Researcher: The target is prefoldin subunit 4 from Polarella glacialis: MTDAVEPKDIEVEKDDQIRINKFSRLNLGYDDLDEEIKALKKSVQTYKDARDEIDACMEDEGILLKIGEAFTPVDEDSVGEKLGKLIDQAEARLSEATDEIEKVKTDLDALKKVLYSKFGNSINLEK

The starting design is a 64-residue minibinder: SEEERERIIRNMATILSPLAILFLYFRRLLENGSEEEIREVIRAIRELIEQFMRLERKYEEESR

The two are predicted to dock like this:
């Protein structure tokens, strides 16, 4: 412990400022992507569950008998098509966001290594 | 939930030591830095403070 360089003894440089700010921006971006990914997974599951409920009703011949809205077979087909588009859009974004977060994590890990190498136990970048 | 609040607190803590390092740099620049360097470090410090405040808002939302 006494061998560690204290922050006041380390000469902080412009490159350190640049790396610190990049780390902070990426760390926030990681959190935003993580939240989006969780929400997208929930949305995909919700849309798929809704599609399955509609398919089950059509198979039981009961959809035209469930009173609560005006019904025609065209309305059910339109909802199914819309759900399919929503699932496709959500899965496409989920795939893209997953690739993005993996790259962000790689960049964060690289920045952590450089910052820990210089500042040692004077900096804590672990959640 | 309490687990989520604790995670937010740990996240906020990851900003504190980097912020302290930037303040040490800022103090040195006040002695020998250019006006542009001083503006840049102030901007960098503000950015970290803004991130800290964003997490504080999340903490308050999770508490209520």
């Amino acid at each position: 412990m006494t061998d560690a360089v204290e922050p006041k003894d380390i000469e902080v440089e412009k490159d350190d400022q640049i790396r610190i700010n990049k780390f902070s921006r990426l760390n926030l971006g990681y959190d935003d992507l993580d939240e989006e990914i969780k929400a997208l997974k929930k949305s995909v599951q919700t849309y798929k569950d809704a599609r399955d409920e509609i398919d089950a009703c059509m198979e039981d011949e009961g959809i035209l008998l469930k009173i609560g809205e005006a019904f025609t077979p065209v309305d059910e087909d339109s909802v199914g098509e819309k759900l399919g588009k929503l699932i496709d859009q959500a899965e496409a974004r989920l795939s893209e966001a997953t690739d993005e977060i993996e790259k962000v994590k790689t960049d964060l890990d690289a920045l952590k290594k450089v910052l820990y190498s210089k500042f040692g136990n004077s900096i804590n970048l672990e959640k | 939930s309490e687990e989520e609040r604790e995670r937010i607190i740990r996240n906020m803590a990851t900003i504190l030591s980097p912020l302290a390092i930037l303040f040490l740099y800022f103090r040195r620049l006040l002695e020998n830095g250019s006006e542009e360097e001083i503006r840049e470090v102030i901007r960098a410090i503000r950015e970290l403070i803004e991130q800290f405040m964003r997490l504080e808002r999340k903490y308050e939302e999770e508490s209520r």

Where does it sit?

Modeller: Its two helices lie against a helical stretch of the target from K14 to E35, the loop around V12, and the tail from F119 to K127. All structures here are models, and every effect on binding is a prediction from assessing them, not a measurement.

Researcher: The first candidate is L22→A/L24→I/Y25→M, in helix 1. L22 rests on target Q17 and I20, Y25 covers target V12, E13, K14 and Q17, and L24 has no lasting contact.

Modeller: Predicted affinity falls sharply, and no reliable binding mode emerges. Shrinking both L22 and Y25 probably removes too much packing.

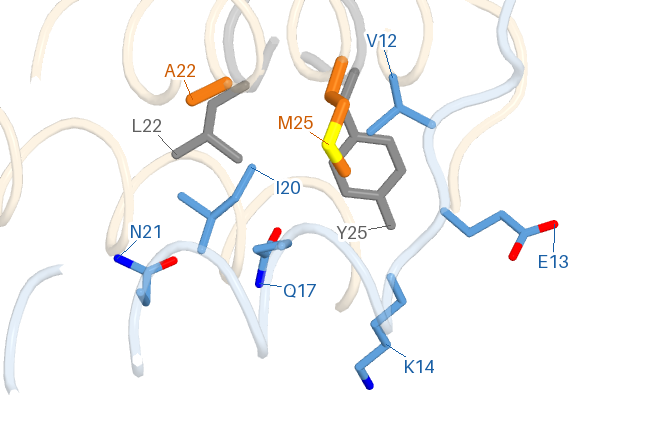
Y25→M and L22→A overlaid on the baseline pose near target V12, K14, Q17 and I20, with old side chains gray, new ones orange and target residues blue. Dashes in these pictures mark polar contacts in a single prediction; only those that persist from model to model count as bonds in the text.

Researcher: What about R10→S/N11→D/Q51→M? R10 and N11 touch target K127, N11 hydrogen-bonds to target D31, and Q51 in helix 2 meets target S24 and L28.

Modeller: It is predicted to be damaging. The binder shifts: M51 adds target N21 and R25, but S10 only grazes K127 and binder S17 loses its tail contacts. D11 puts a negative charge beside target D31, a plausible source of repulsion.

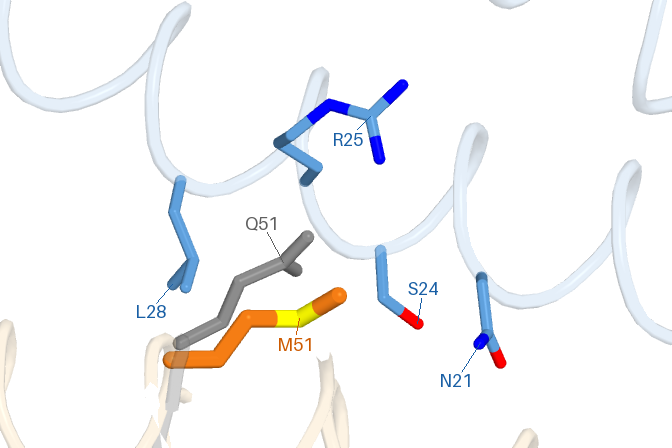
Q51→M by target N21, S24, R25 and L28, with the old binder overlaid on the new pose.

Researcher: And T14→Q/L24→F/E47→Q? T14 lies against target L125 and K127, and L24 is free. E47 hydrogen-bonds to target N21 and forms a salt bridge with target R25.

Modeller: Predicted affinity drops steeply, leaving the binder's placement uncertain. Neutral glutamine cannot keep that salt bridge, though the bulkier replacements may also interfere.

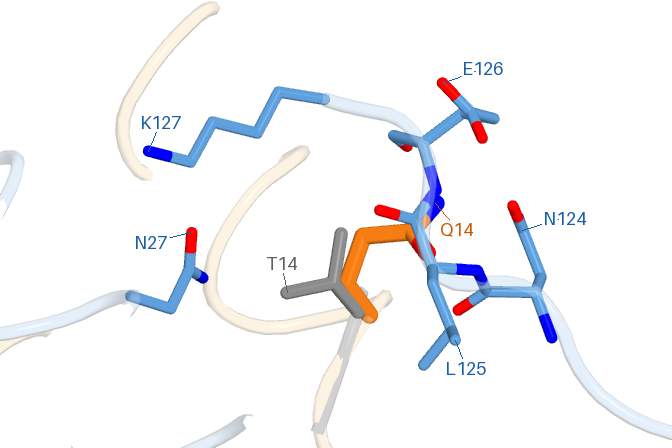
T14→Q overlaid on the baseline pose near target N27, L125 and K127.

Researcher: L22→R/Y25→F/Q51→V changes the residues facing target I20, the V12 loop and L28, respectively.

Modeller: That is predicted to be severely damaging, with no dependable complex. One suspect is arginine's charge beside hydrophobic I20.

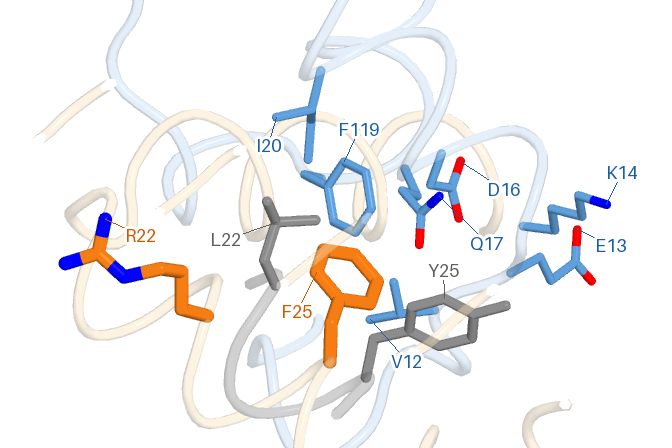
Y25→F and L22→R overlaid on the baseline pose near target V12, Q17 and I20.

Researcher: Take L22→P/A44→L/L48→D. Besides L22's contact with target I20, A44 sits against target Q17 and N21, and L48 against target S24.

Modeller: Predicted affinity falls a long way, and the pose is unresolved. Proline could distort helix 1, leucine crowd a tight spot, and aspartate resist burial.

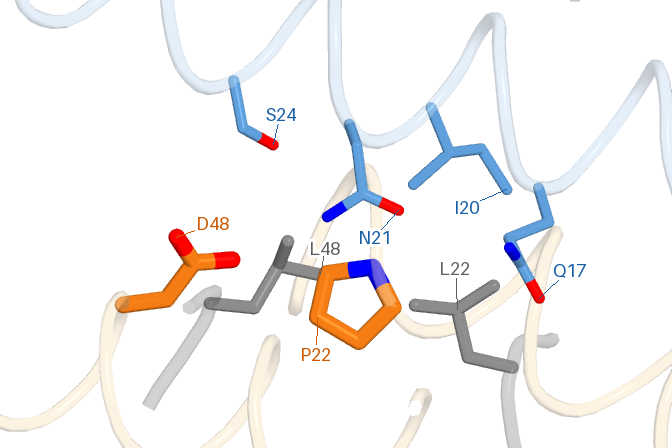
L22→P and L48→D overlaid on the baseline pose near target Q17, I20, N21 and S24.

Researcher: How about R7→M/A13→R/Y25→R? R7 has no stable partner, A13 brushes target N124, and Y25 spans target V12 to Q17.

Modeller: Predicted affinity rises, and this becomes the baseline. Binder R25 keeps tyrosine's packing and adds hydrogen bonds to target Q17 and the V12 backbone. Binder E40 and V41 also engage Q17. M7 and R13 hardly meet the target, so arginine's reach and hydrogen-bond donors at 25 are the likeliest explanation, although that mutation is not isolated.

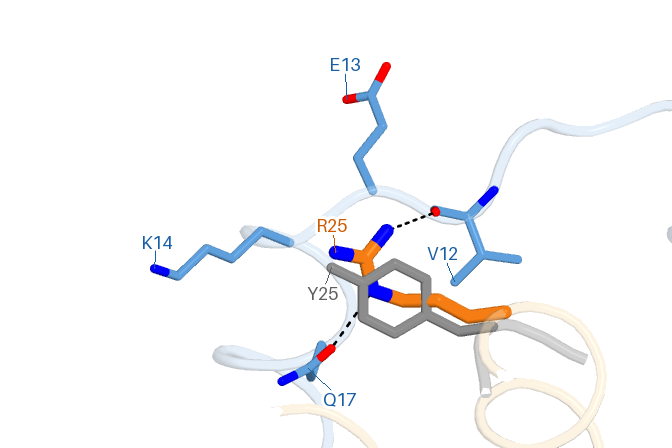
Y25→R among target V12, E13, K14 and Q17.

Researcher: Next is S17→A/I21→V/V41→S. S17 touches target I123 and bonds to the N124 backbone. I21 nestles among target V12, I20, F119 and I123, and V41 meets target Q17.

Modeller: This is predicted to be highly damaging, and no clear pose results. Alanine lacks serine's hydroxyl, and valine may underfill the hydrophobic pocket.

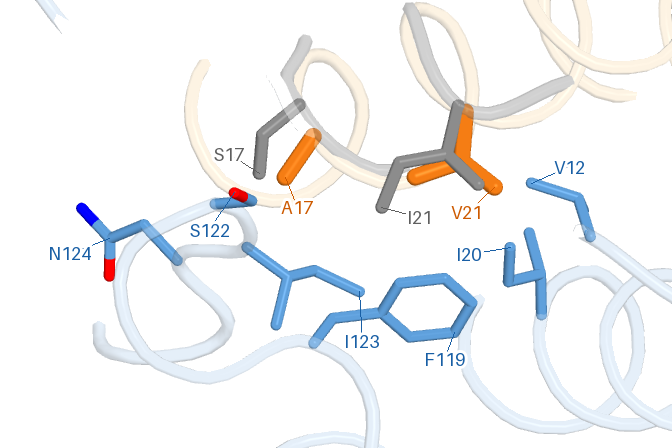
I21→V and S17→A overlaid on the baseline pose near target V12, I20, F119, I123 and N124.

Researcher: What of R10→A/R28→Q/Q51→M? R10 touches target K127, R28 pairs with target E11, and Q51 now hydrogen-bonds to target S24 while touching L28.

Modeller: The combination is predicted to be advantageous and becomes the baseline. A10 still touches K127. Q28 trades the salt bridge for hydrogen bonds to the backbone of target I10 and V12, and binder L24 now reaches V12. M51 lies along target S24, R25 and L28. A better-held loop may help, but the credit cannot be divided.

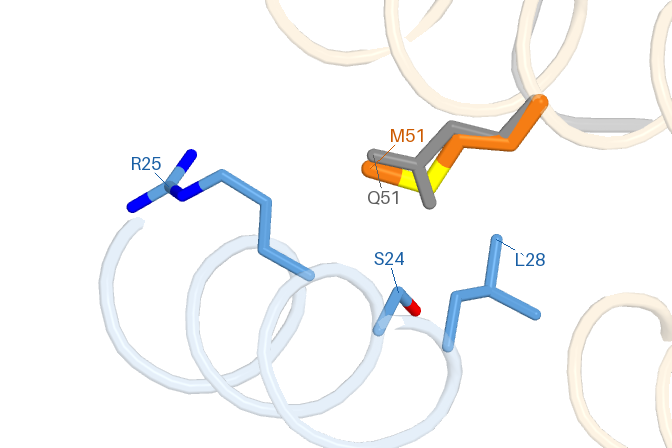
Q51→M against target S24, R25 and L28.

Researcher: Consider M7→R/S17→Q/P18→F. M7 skims target D31, S17 and P18 touch target I123, and S17 bonds to the N124 backbone.

Modeller: Predicted affinity is about level, so the baseline stays. Binder Q17 keeps serine's contacts, and F18 spreads across target I20, F23, L115, I123 and L125. Perhaps losses offset this: binder A10 and T14 leave K127, and R7, though touching D31, nears positive target K38.

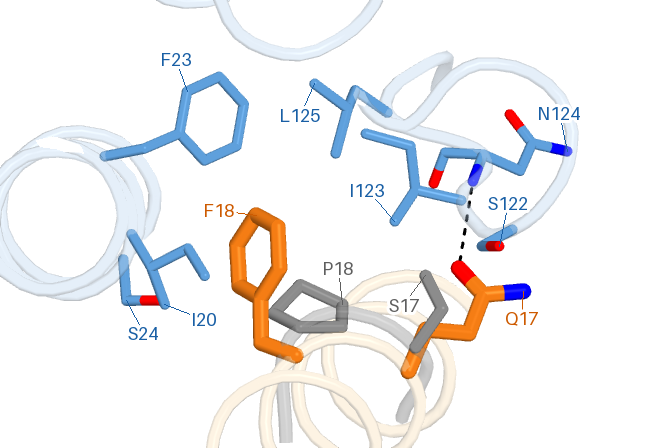
P18→F and S17→Q near target I20, F23, I123, N124 and L125.

Researcher: And E2→R/S17→Q/P18→F? The same pair by target I123 changes, along with E2, which has no regular contact.

Modeller: It is predicted to be neutral. R2 stays free and F18 finds the same hydrophobic patch. Binder T14 again swaps its hydrogen bond from target N27 to the N124 backbone. R7 is absent here, so it alone cannot explain the lack of gain.

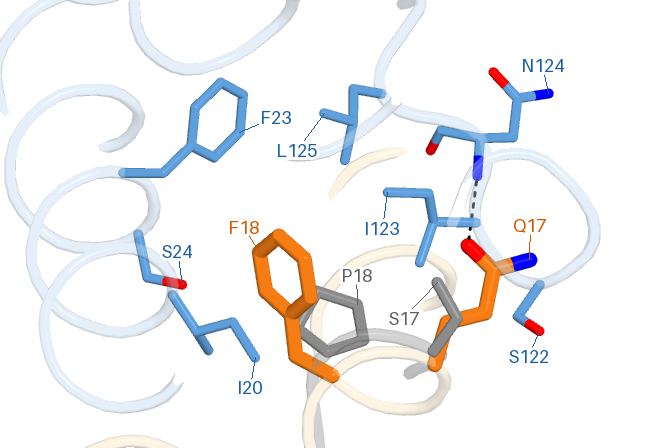
P18→F and S17→Q beside target I20, F23, I123, N124 and L125.

Researcher: E4→K/M7→R/P18→F keeps S17. E4 is off the interface, M7 is near target D31, and P18 is on target I123.

Modeller: Again, predicted affinity barely moves. K4 grazes target E35, R7 forms a salt bridge with D31, and F18 packs as before. The contacts don't explain why these additions bring no benefit.

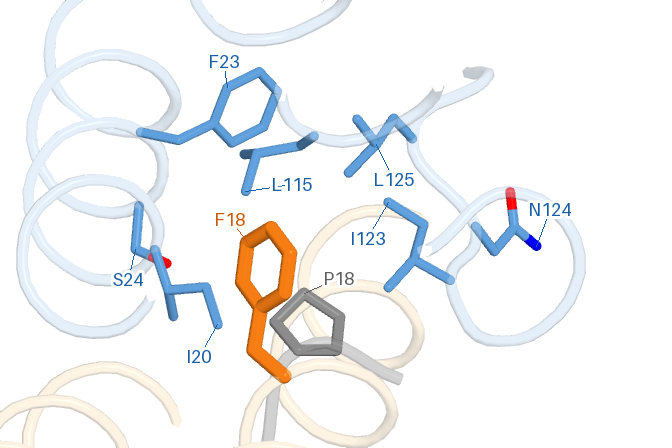
P18→F among target I20, F23, L115, I123 and L125.

Researcher: What happens with S17→Q/L30→K/K58→Q? S17 holds target I123 and N124, L30 has no steady partner, and K58 pairs with target E35.

Modeller: Predicted affinity plunges, with no trustworthy pose. Glutamine at 17 is tolerated alongside F18, so the lost salt bridge or an effect of K30 on the fold seems more suspect.

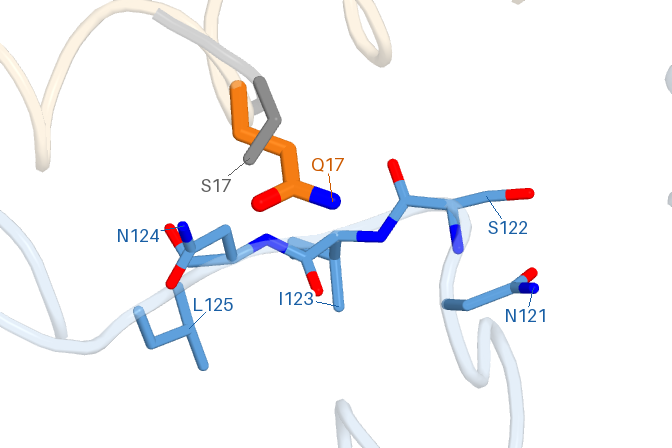
S17→Q overlaid on the baseline pose near target I123, N124 and L125.

Researcher: Then A10→V/I21→G/K58→E? A10 touches target K127, I21 fills the pocket by target F119, and K58 faces target E35.

Modeller: It is predicted to be very damaging, and the docking is uncertain. Glycine would empty the pocket, while glutamate would set like charges together.

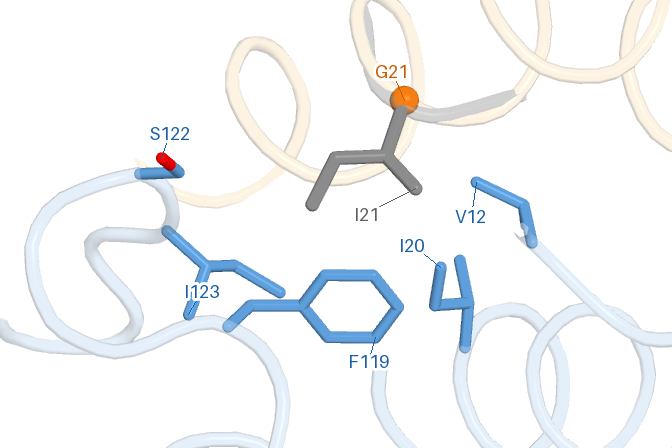
I21→G overlaid on the baseline pose near target V12, I20, F119 and I123.

Researcher: How does N11→D/L16→A/A44→G fare? N11 touches target L28 and bonds to D31, L16 makes no lasting contact, and A44 meets target Q17 and N21.

Modeller: Predicted affinity falls. D11 gains a salt bridge with target K127 but again sits beside negative D31. G44 keeps the backbone bond to N21 and loses the Q17 packing. Both candidates with D11 decline, which suggests repulsion without proving it.

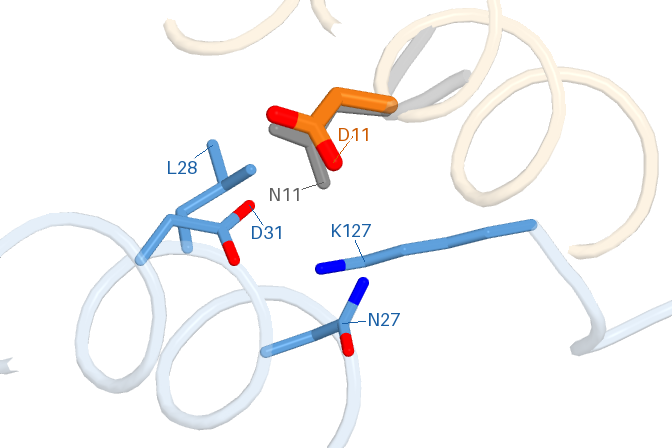
N11→D near target N27, L28, D31 and K127.

Researcher: Now L22→I/E40→R/L48→F. L22 rests on target Q17 and I20, E40 pairs with target K14, and L48 touches target N21.

Modeller: Predicted affinity is much lower, without a convincing pose. Arginine would repel K14, and the other replacements may fit poorly by shape.

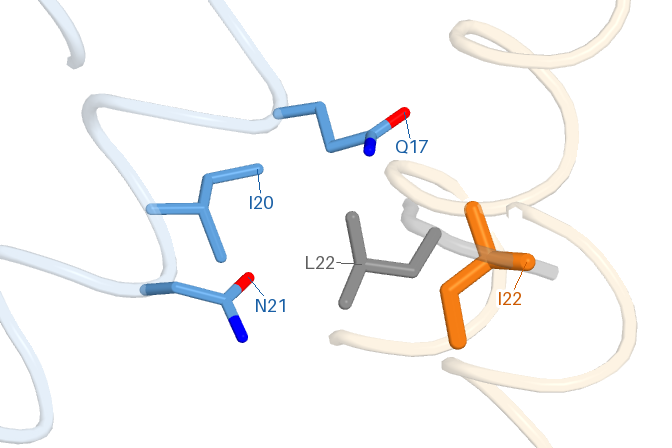
L22→I overlaid on the baseline pose near target Q17, I20 and N21.

Researcher: And A10→R/E47→Q/L48→M? A10 meets target K127, E47 engages target N21 and R25, and L48 adjoins N21.

Modeller: This is predicted to be strongly damaging. R10 still touches K127 and M48 reaches target I20, N21 and S24, but Q47 merely brushes N21. Losing glutamate's salt bridge and hydrogen bond is the likeliest cause.

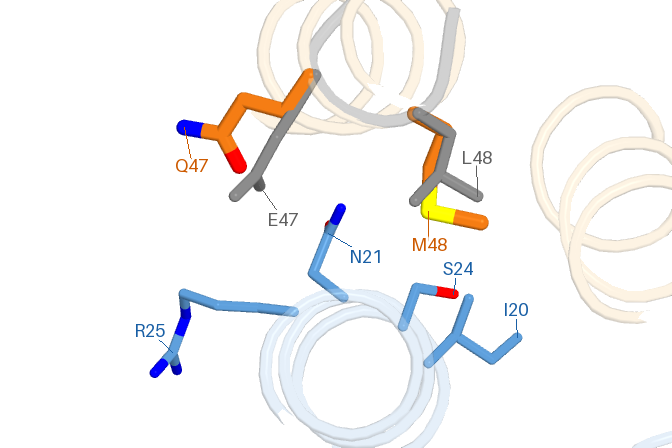
L48→M and E47→Q near target I20, N21, S24 and R25.

Researcher: What about P18→L/R25→V/V41→Y? P18 touches target I123, binder R25 bonds to target V12 and Q17, and V41 also meets Q17.

Modeller: Predicted affinity falls heavily, and no pose is credible. Valine lacks arginine's reach and donors, and tyrosine may crowd Q17.

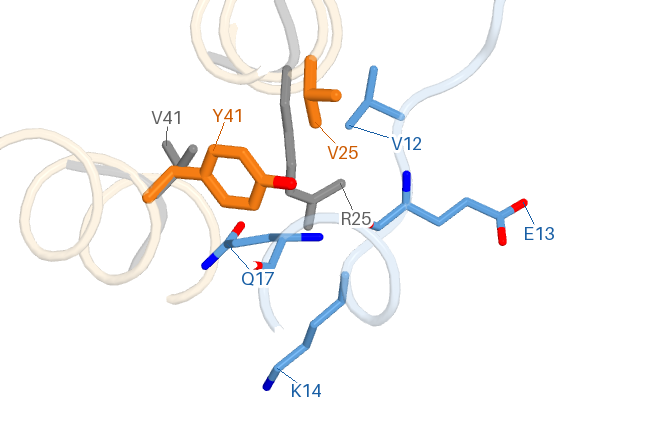
R25→V and V41→Y overlaid on the baseline pose near target V12, E13, K14 and Q17.

Researcher: Take T14→S/P18→S/I21→R. T14 bonds to target N27 and touches K127, P18 meets target I123, and I21 occupies the hydrophobic pocket.

Modeller: It is predicted to be deeply damaging, with the placement unresolved. Arginine would bury a charge, and the serines offer less packing.

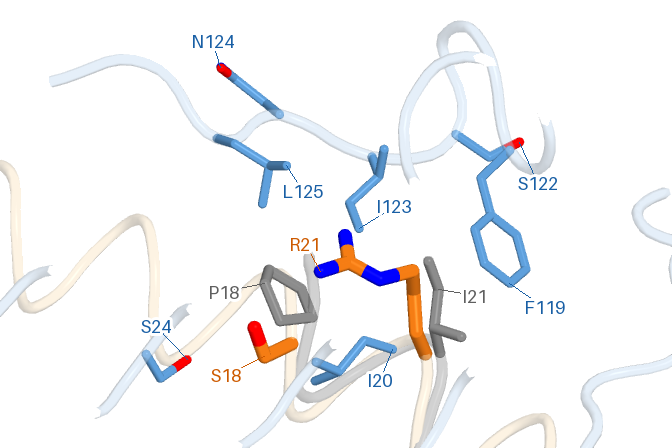
I21→R and P18→S overlaid on the baseline pose near target I20, F119, I123 and L125.

Researcher: Which design comes out best?

Modeller: The baseline carrying R7→M/R10→A/A13→R/Y25→R/R28→Q/Q51→M. Its predicted affinity is far above the start's, and its interface is modelled with confidence: SEEEREMIIANMRTILSPLAILFLRFRQLLENGSEEEIREVIRAIRELIEMFMRLERKYEEESR

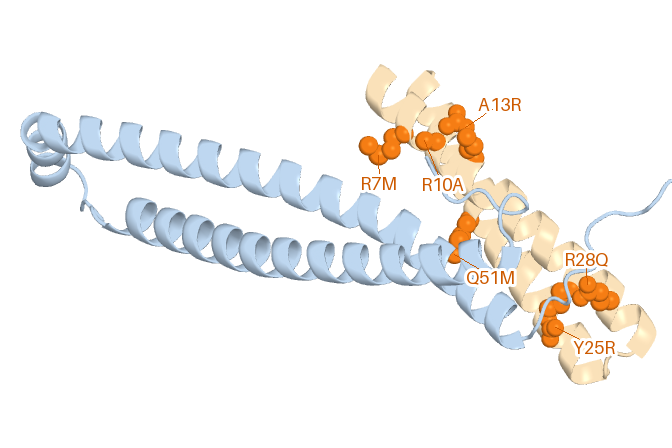
The final complex, with the target pale blue, the binder pale orange and side chains that differ from the start as orange spheres.

Researcher: So what does this target want?

Modeller: The predictions favor a hydrophobic center flanked by matched polar groups, though mutations always come in groups, so individual roles are inferred. In helix 1, binder I21 fills the pocket of target V12, I20, F119 and I123, with L22 alongside. Long hydrogen-bond donors, binder R25 and Q28, hold the V12 loop. Binder S17 bonds to the target's tail, and neutral N11 and T14 bond to target D31 and N27.

In helix 2, they favor acidic E40 and E47 opposite target K14 and R25, basic K58 opposite target E35, compact V41 and A44 against target Q17, and nonpolar L48 and M51 along the target helix.

They disfavor shrinking or charging binder positions 21 and 22, placing an acid at 11, and breaking the helix 2 salt bridges. Phenylalanine fits at binder position 18, but its extra packing brings no predicted gain.